Side-chain chemistry of a minibinder for an Emericellopsis cyanovirin-N domain protein

The site posed a mixed chemical problem. On this cyanovirin-N domain-containing protein from Emericellopsis, greasy and aromatic side chains lay among acidic ones and exposed backbone, so a helical binder had to cover the former while satisfying the latter. All structures and outcomes here were model predictions, and experiments might disagree.

Target: MKLSVSVPLSLLSLAACVRAGFEATCKDIKITGTGVITAHCDDGNGGSNDTSLDLKDCYTYYDEELITIGDGHLPDLCRECSIVMKPGDIWPADVAWVRCYCEGGWREVNTHNEVQNTYGVLECPYARHPVC

Starting binder: SEARRVEVFQTVQARYFALSRQMRANAGNPDFQKQYRADYDQLRRVHDKLKAWALAKGYEVSDDQ

Here is the predicted structure of the unmutated complex.
């Protein structure tokens, strides 16, 4: 039995940037207990947009951690999700963390690198490389 | 379930390999390293546990890109 993953080579996989999290360009940020974020986000053209993102497409609970895969099972495994603004792992400025109750314990994940406002639309790009 | 664990492993491995490639490509960029180190460490930890499980079950496991 073989487990293998083929990762197609991308011309943009070598690009590098450091970016702000969605909380820098969005306001009225809310999350449902089942993990749906809503926010009013700048669209990059002087306007703004109401947008939502279901975190089941971004994260799942596995082995005592929230991990950055969107297998659709988050609302089956976690509840009482909320946004907590606190320092990131390395950066001193507050970033958005998602905190959910999963299998008898509270779990948190730093959303800075995965949840982004792309011209007024919240997304978490699984099919994109982890930068920009 | 075993089916879910296989799916998690395959997805985690794809992301771990992609981020590993980016970390190597940006070795000379300290801001990049700072931004992604925690994500990389988590993916590596989860990947290594799933790899050990897969090998113990007799699965054939792919190497890095």
């Amino acid at each position: 039995m073989k487990l293998s993953v083929s990762v197609p080579l991308s011309l943009l996989s070598l690009a590098a940037c450091v970016r702000a999290g969605f909380e820098a360009t969005c306001k009225d940020i809310k999350i449902t207990g089942t993990g749906v974020i809503t926010a009013h986000c700048d669209d990059g053209n002087g306007g703004s947009n109401d947008t939502s993102l279901d975190l089941k497409d971004c994260y799942t609970y596995y082995d005592e951690e929230l991990i950055t895969i969107g297998d659709g099972h988050l609302p089956d495994l976690c509840r009482e999700c909320s946004i907590v603004m606190k320092p990131g792992d390395i950066w001193p400025a507050d970033v958005a963390w998602v905190r959910c109750y999963c299998e008898g314990g509270w779990r948190e994940v730093n959303t800075h690198n995965e949840v982004q406002n792309t011209y007024g639309v919240l997304e978490c790009p699984y099919a994109r490389h982890p930068v920009c | 379930s075993e089916a879910r664990r296989v799916e998690v492993f395959q997805t985690v491995q794809a992301r771990y390999f992609a981020l590993s490639r980016q970390m190597r490509a940006n070795a000379g960029n300290p801001d990049f390293q700072k931004q992604y180190r925690a994500d990389y460490d988590q993916l590596r930890r989860v990947h290594d546990k799933l790899k050990a499980w897969a090998l113990a079950k007799g699965y054939e496991v792919s190497d890095d890109q």

Each candidate was made from the parent, the best design at that point. Replaced residues below belong to the binder, and the residues they touch to the target.

The first candidate combined Ala14Glu, Arg15Ile, Glu60Leu and Ser62Asn. Arg15, on the first helix, had hydrogen-bonded to Thr68 and formed a salt bridge with Glu114, while the others only grazed the target's N-terminal stretch. By the model, binding became far less likely, and the parent stayed. No reliable pose emerged. Losing Arg15's polar contacts was a plausible cause, though not an isolated one.

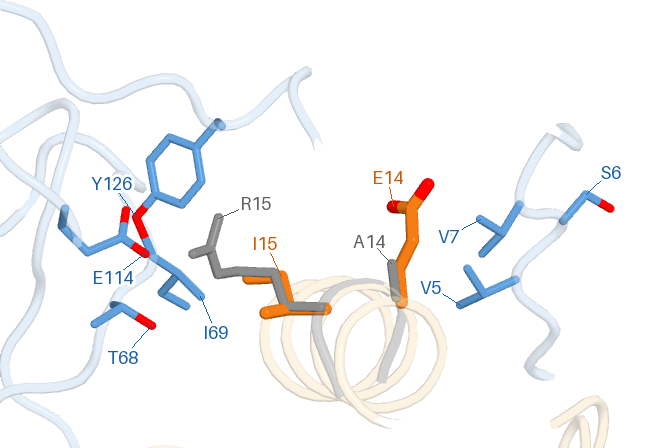
Arg15Ile and Ala14Glu with target Val7, Thr68 and Glu114, showing old side chains in gray, new ones in orange and target residues in blue. In every panel, a dashed line is a polar contact in that particular model; the description keeps to bonds found in a majority of the models.

Next came Phe9Met, Arg15Gln and Phe32Tyr. Phe9 had no steady partner, Arg15 held Thr68 and Glu114, and Phe32, on the second helix, lay against Ala16. Predicted binding was about unchanged, so the parent remained. In a shifted pose, Gln15 rested on Ile69 and Tyr126, and Tyr32 hydrogen-bonded to the Arg128 backbone, perhaps offsetting the lost salt bridge.

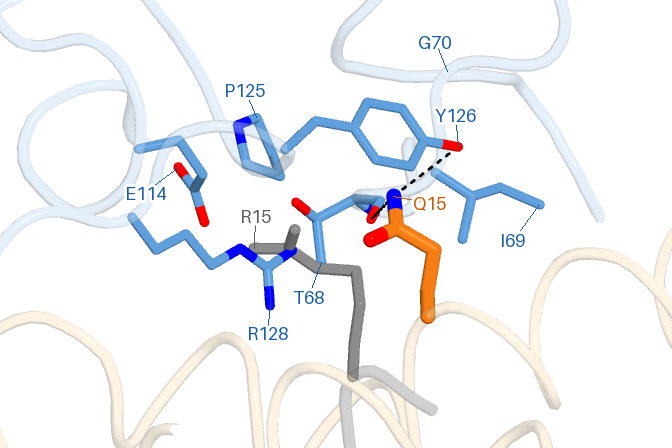
Arg15Gln with target Thr68, Ile69, Glu114 and Tyr126.

Asp31Ser altered a second-helix residue that just brushed Val18. The modelled interface held level, and the replacement was dropped. Although the pose moved, serine only skimmed Leu14 and Val18, suggesting a peripheral position.

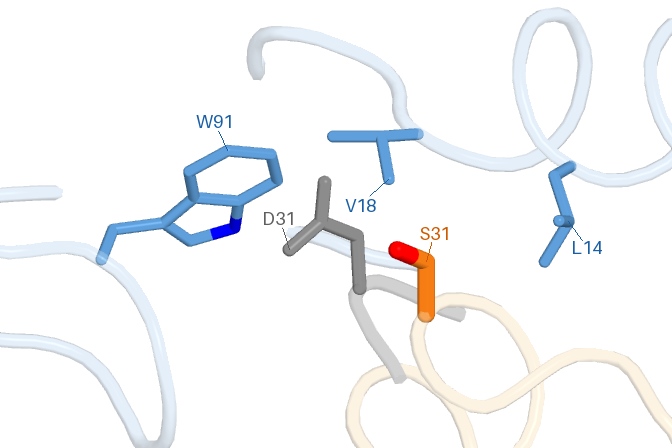
Asp31Ser with target Leu14, Val18 and Trp91.

Arg4Leu, Ala38Tyr and Glu60Gln followed. Arg4, on the first helix, had bonded to Thr60 and the Tyr61 backbone and paired with Asp71. Ala38 sat against Asp89, and Glu60 was marginal. This candidate was much less likely to bind, by the model, and was discarded. Its placement was uncertain. Leucine could supply none of arginine's polar bonds, and tyrosine may also have crowded Asp89.

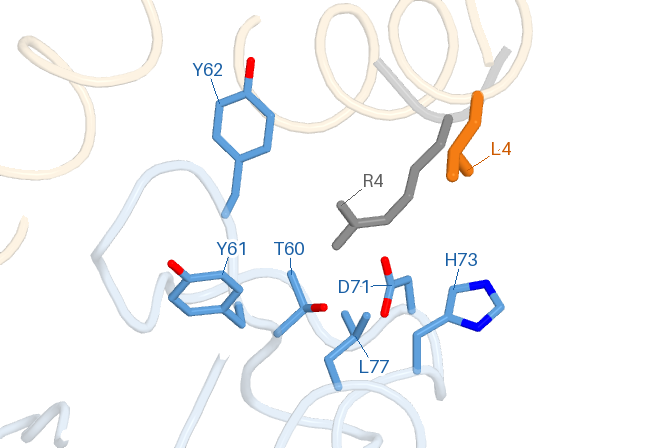
Arg4Leu with target Thr60, Tyr61 and Asp71.

Another candidate carried Arg15Trp, Leu19Ala, Phe32Gln and Glu60Asp. Of the old residues, only Arg15, at Thr68 and Glu114, and Phe32, at Ala16, had firm contacts. The modelled interface deteriorated sharply, leaving the parent in place. With no dependable pose, a poor fit for bulky tryptophan among polar partners remained conjecture.

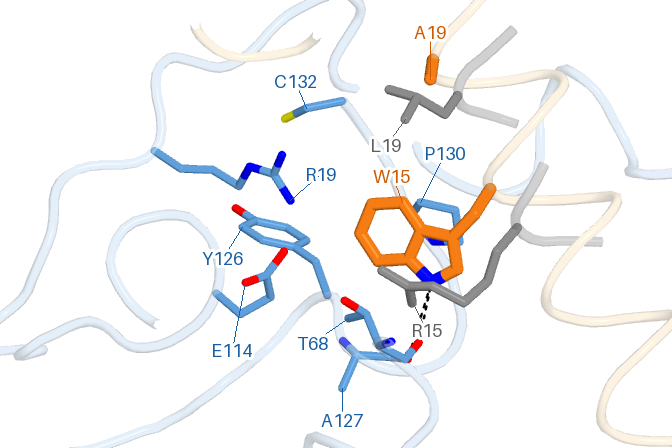
Arg15Trp and Leu19Ala with target Thr68, Glu114, Tyr126 and Pro130.

Ala14Glu was then tested alone, where alanine had grazed Val7. Predicted affinity hardly moved, and the parent was retained. The pose shifted and glutamate found no lasting partner, so this replacement by itself was unlikely to explain the first candidate's decline.

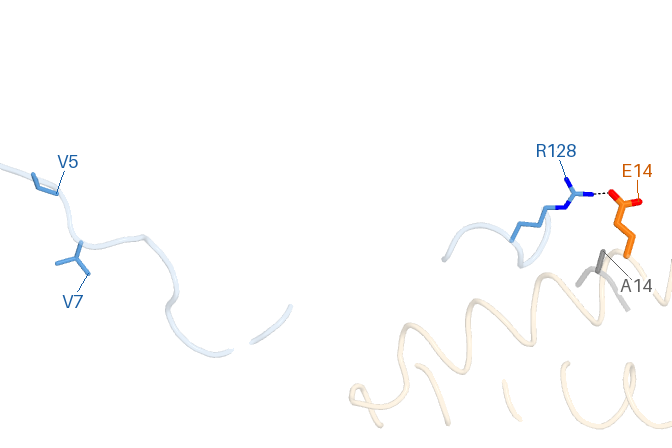
Ala14Glu with target Val5, Val7 and Arg128.

Gln22Trp, Lys34Leu and Asp39Glu changed residues that had, respectively, bonded to the Ser13 backbone, leaned on Ile90 and bonded to Asn113. The model rated binding about as likely as before, and none was kept. Trp22 met Pro130, Leu34 still covered Ile90, and Glu39 sat near the like-charged Glu114. Packing gains and repulsion may have cancelled.

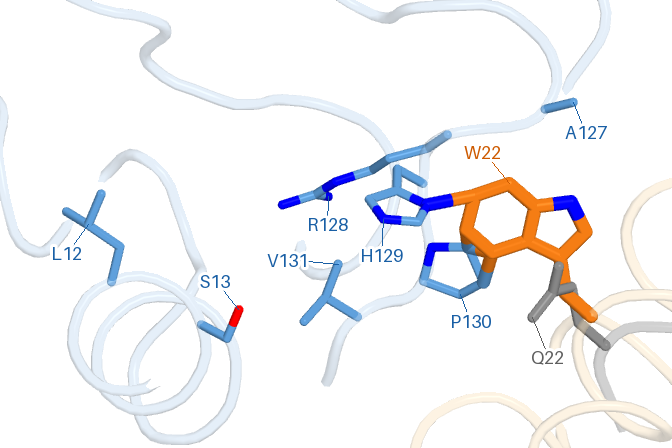
Gln22Trp with target Ser13 and Pro130.

Val8Tyr came with Leu19Trp and Lys49Tyr. Val8 had rested on Tyr62, Leu19 was free, and Lys49 formed a salt bridge with Asp63. The candidate was predicted to bind more weakly and was set aside. It could not be placed with confidence. Added aromatic bulk or the missing charge pair could have been responsible.

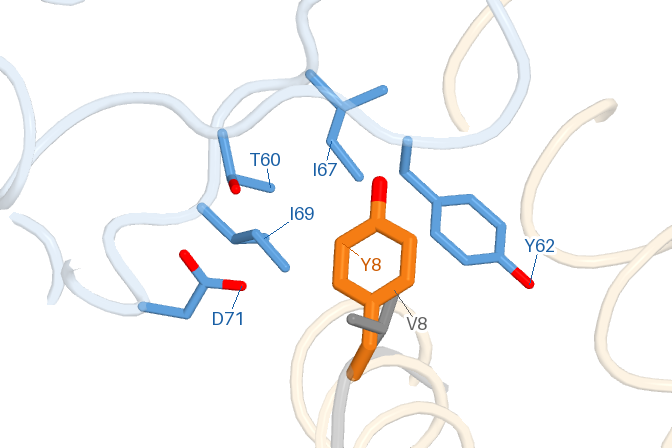
Val8Tyr with target Tyr62, Ile67 and Ile69.

Thr11Ala trimmed a first-helix residue lying against Ile69. The modelled interface improved, and this candidate became the parent. Alanine kept the same contact, so contacts did not explain the gain. Its greater helix preference, or removal of a hydroxyl beside a greasy side chain, may have helped.

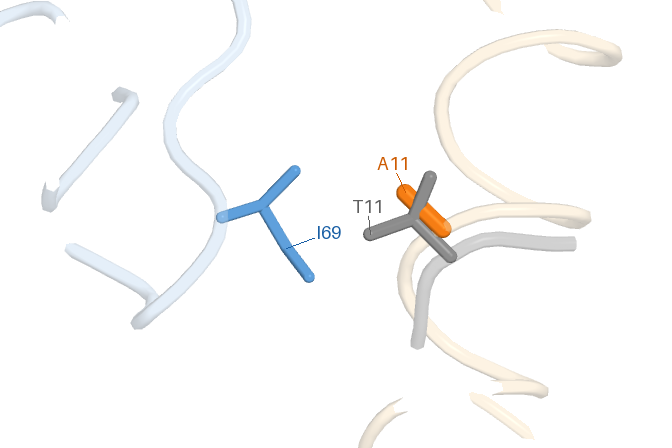
Thr11Ala with target Ile69.

Arg4Phe, Arg5Met and Leu43Asn were introduced together. Arg4 held Thr60, Tyr61 and Asp71, whereas Arg5 and Leu43 only brushed Tyr62 and Thr68, respectively. Modelled binding weakened greatly, and the parent stood. No trustworthy pose resulted, and suspicion again fell on the loss of Arg4's polar network.

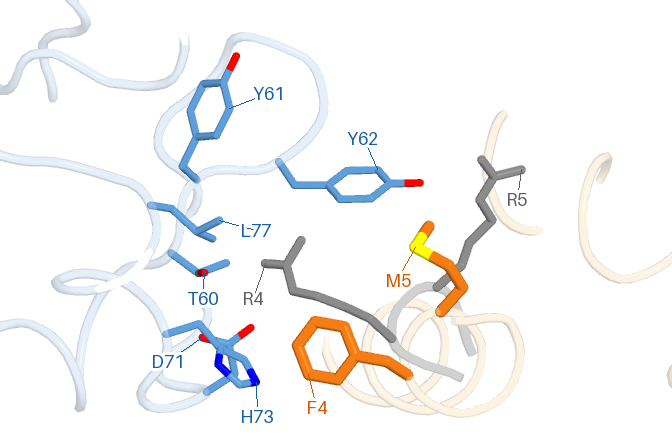
Arg4Phe and Arg5Met with target Thr60, Tyr61, Tyr62 and Asp71.

In Val8His, Ala18Leu and Asp39Lys, the old valine had touched Tyr62, the alanine nothing steadily, and the aspartate Asn113. The model judged binding far less likely, so all were dropped. The pose was unresolved. Lysine might have suited nearby Glu114, but any benefit was hidden, possibly by histidine fitting poorly against Tyr62.

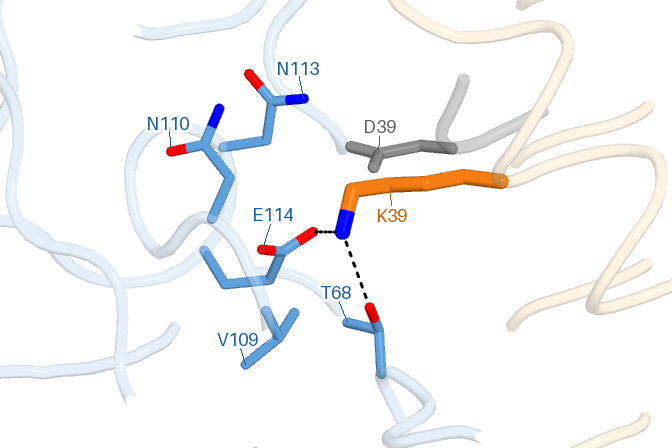
Asp39Lys with target Thr68, Asn113 and Glu114.

The next set was Val8Ile, Arg15Lys, Gln22Glu and Gln33His. Val8 lay on Tyr62, Arg15 engaged Thr68, Ile69 and Glu114, and neither glutamine had a steady contact in this parent. Predicted binding tightened, making this the new parent. Ile8 stayed on Tyr62. Lys15 kept arginine's partners, added bonds to the Thr68 and Tyr126 backbones, and packed against Ala127, Arg128 and Pro130. Glu22 and His33 made little or no contact. The slimmer cation and slightly larger aliphatic side chain probably fitted better, though neither was tested alone.

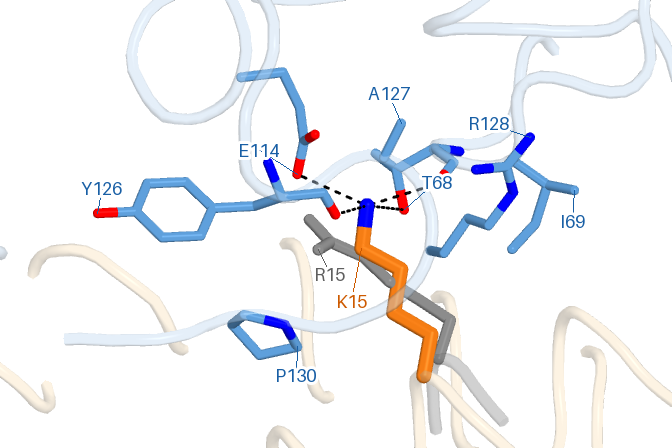
Arg15Lys with target Thr68, Glu114, Tyr126 and Pro130.

Tyr36Glu, Leu43Met, Arg45Ala and Leu50Glu all lay on the second helix. Tyr36 had contacted Cys17 and Asn113, Leu43 grazed Thr68, Arg45 paired with Glu65, and Leu50 covered Tyr62. The modelled interface deteriorated, and the candidate was abandoned. In the shifted pose, Glu36 and Ala45 lost their partners, which apparently outweighed Met43 reaching Ile69 and Glu50 bonding to Tyr62.

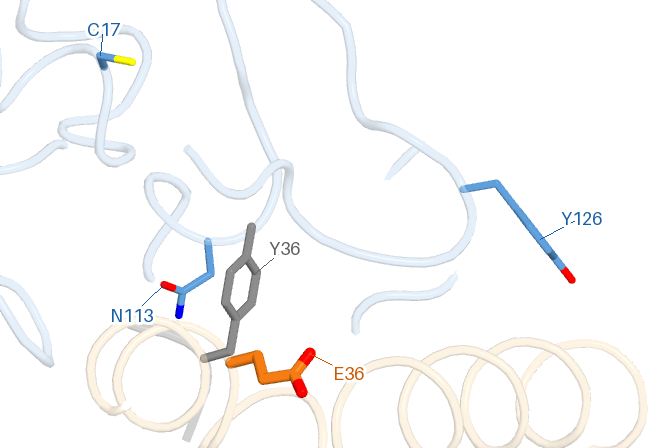
Tyr36Glu with target Cys17, Asn113 and Tyr126.

Arg4Glu, Asn29Arg and Leu50Met replaced the partner of Thr60, Tyr61 and Asp71, a free loop residue, and a contact with Tyr62. Much weaker binding was predicted, and the parent was unchanged. Glu4 merely brushed His73, and the binder's Ile8 left Tyr62, although Met50 stayed there and Arg29 bonded to the Ala16 backbone. Reversing the charge that had faced Asp71 was the likeliest cause.

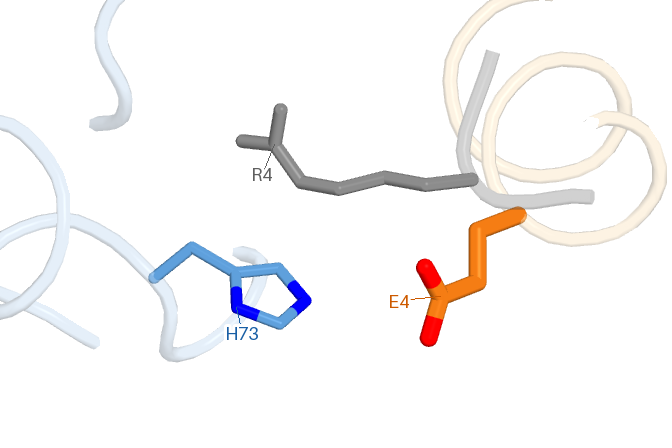
Arg4Glu with target His73.

Arg4Phe was also paired with Ile8Asn and Leu43Thr, where the old residues had met the Asp71 region, Tyr62 and, faintly, Thr68. By the model, this candidate was far less likely to bind, and it was not kept. It had no convincing pose. An apolar ring at a polar position and an amide at a greasy one both looked mismatched.

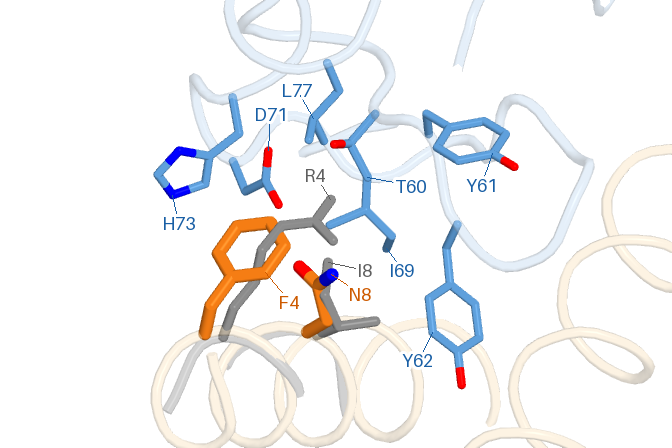
Arg4Phe and Ile8Asn with target Thr60, Tyr62 and Asp71.

Val12Ile, Leu19Lys, Glu22Lys and Phe32Val came next. Val12 had touched Ile69, Leu19 lay on Pro130, Glu22 skimmed Pro130 and Cys132, and Phe32 covered Cys17 and Val18. Predicted affinity fell steeply, so the parent carried on. The pose moved, Ile12 also reached Ile67, and Val32 lost contact. Lys19 bonded to the Tyr126 backbone and Lys22 met Ala127, while the binder's Lys15 lost bonds to Thr68 and Tyr126. The added lysines may have displaced it.

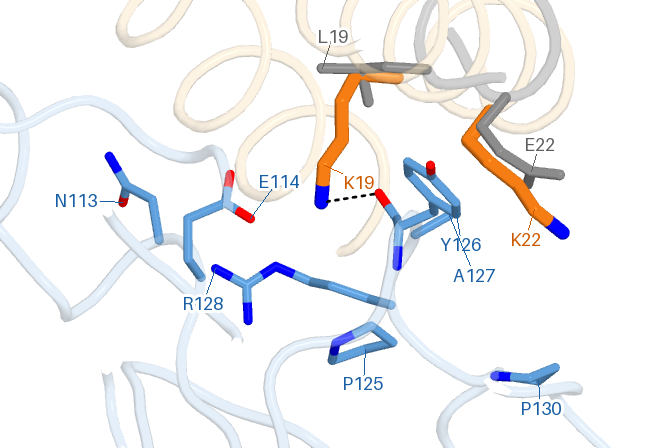
Leu19Lys and Glu22Lys with target Tyr126, Ala127 and Pro130.

Arg5Glu, Glu7Arg and Asp39Ile were made together. Arg5 had lain on Tyr62, Glu7 was free, and Asp39 bonded to Asn113 while sitting close to Glu114. The candidate was predicted to bind more tightly and became the parent. Glu5 added a hydrogen bond to Tyr62, Arg7 brushed His73, and Ile39 packed against Glu114. The binder's Gln42 gained a bond to the Thr68 backbone. Relief of acid-acid repulsion plausibly contributed, but the credit could not be divided.

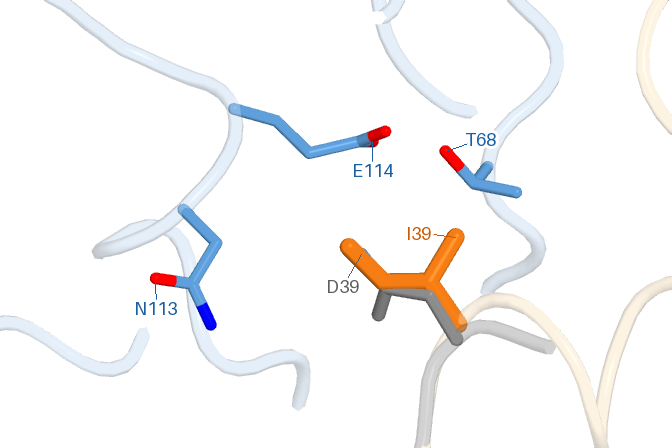
Asp39Ile with target Thr68, Asn113 and Glu114.

That candidate was the best overall, with a confidently modelled interface and far stronger predicted binding than the start. It carried Arg5Glu, Glu7Arg, Val8Ile, Thr11Ala, Arg15Lys, Gln22Glu, Gln33His and Asp39Ile.

Final binder: SEAREVRIFQAVQAKYFALSREMRANAGNPDFHKQYRAIYDQLRRVHDKLKAWALAKGYEVSDDQ

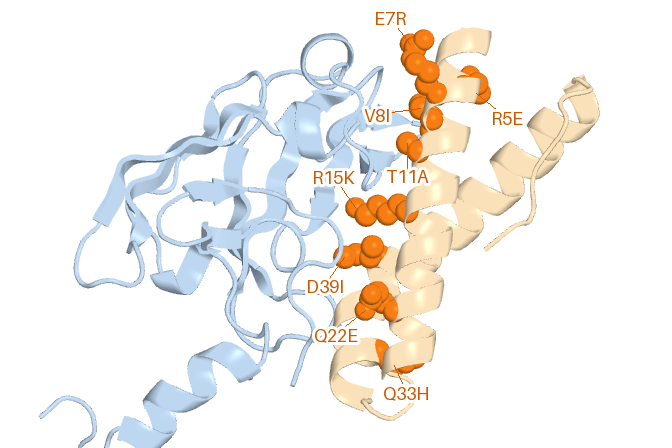
The final complex, with the target pale blue, the binder pale orange and side chains that differ from the start as orange spheres.

The predictions favored positive charges facing the target's acids: binder Arg4 at Asp71, Lys15 at Glu114, Arg45 at Glu65 and Lys49 at Asp63. They favored modest aliphatic side chains on its greasy patch, with binder Ile8, Val46 and Leu50 on Tyr62, and Ala11 and Val12 on Ile69. Binder Gln35 and Gln42 supplied hydrogen bonds to Asn113, Glu65 and nearby backbone, while Glu5 bonded to Tyr62 and uncharged Ile39 lay against Glu114.

Although the evidence came from combined replacements, the predictions argued against giving up Arg4, placing aromatic or polar residues at binder position 8, putting large hydrophobic ones at 15, or stripping the second helix of Tyr36 and Arg45 together.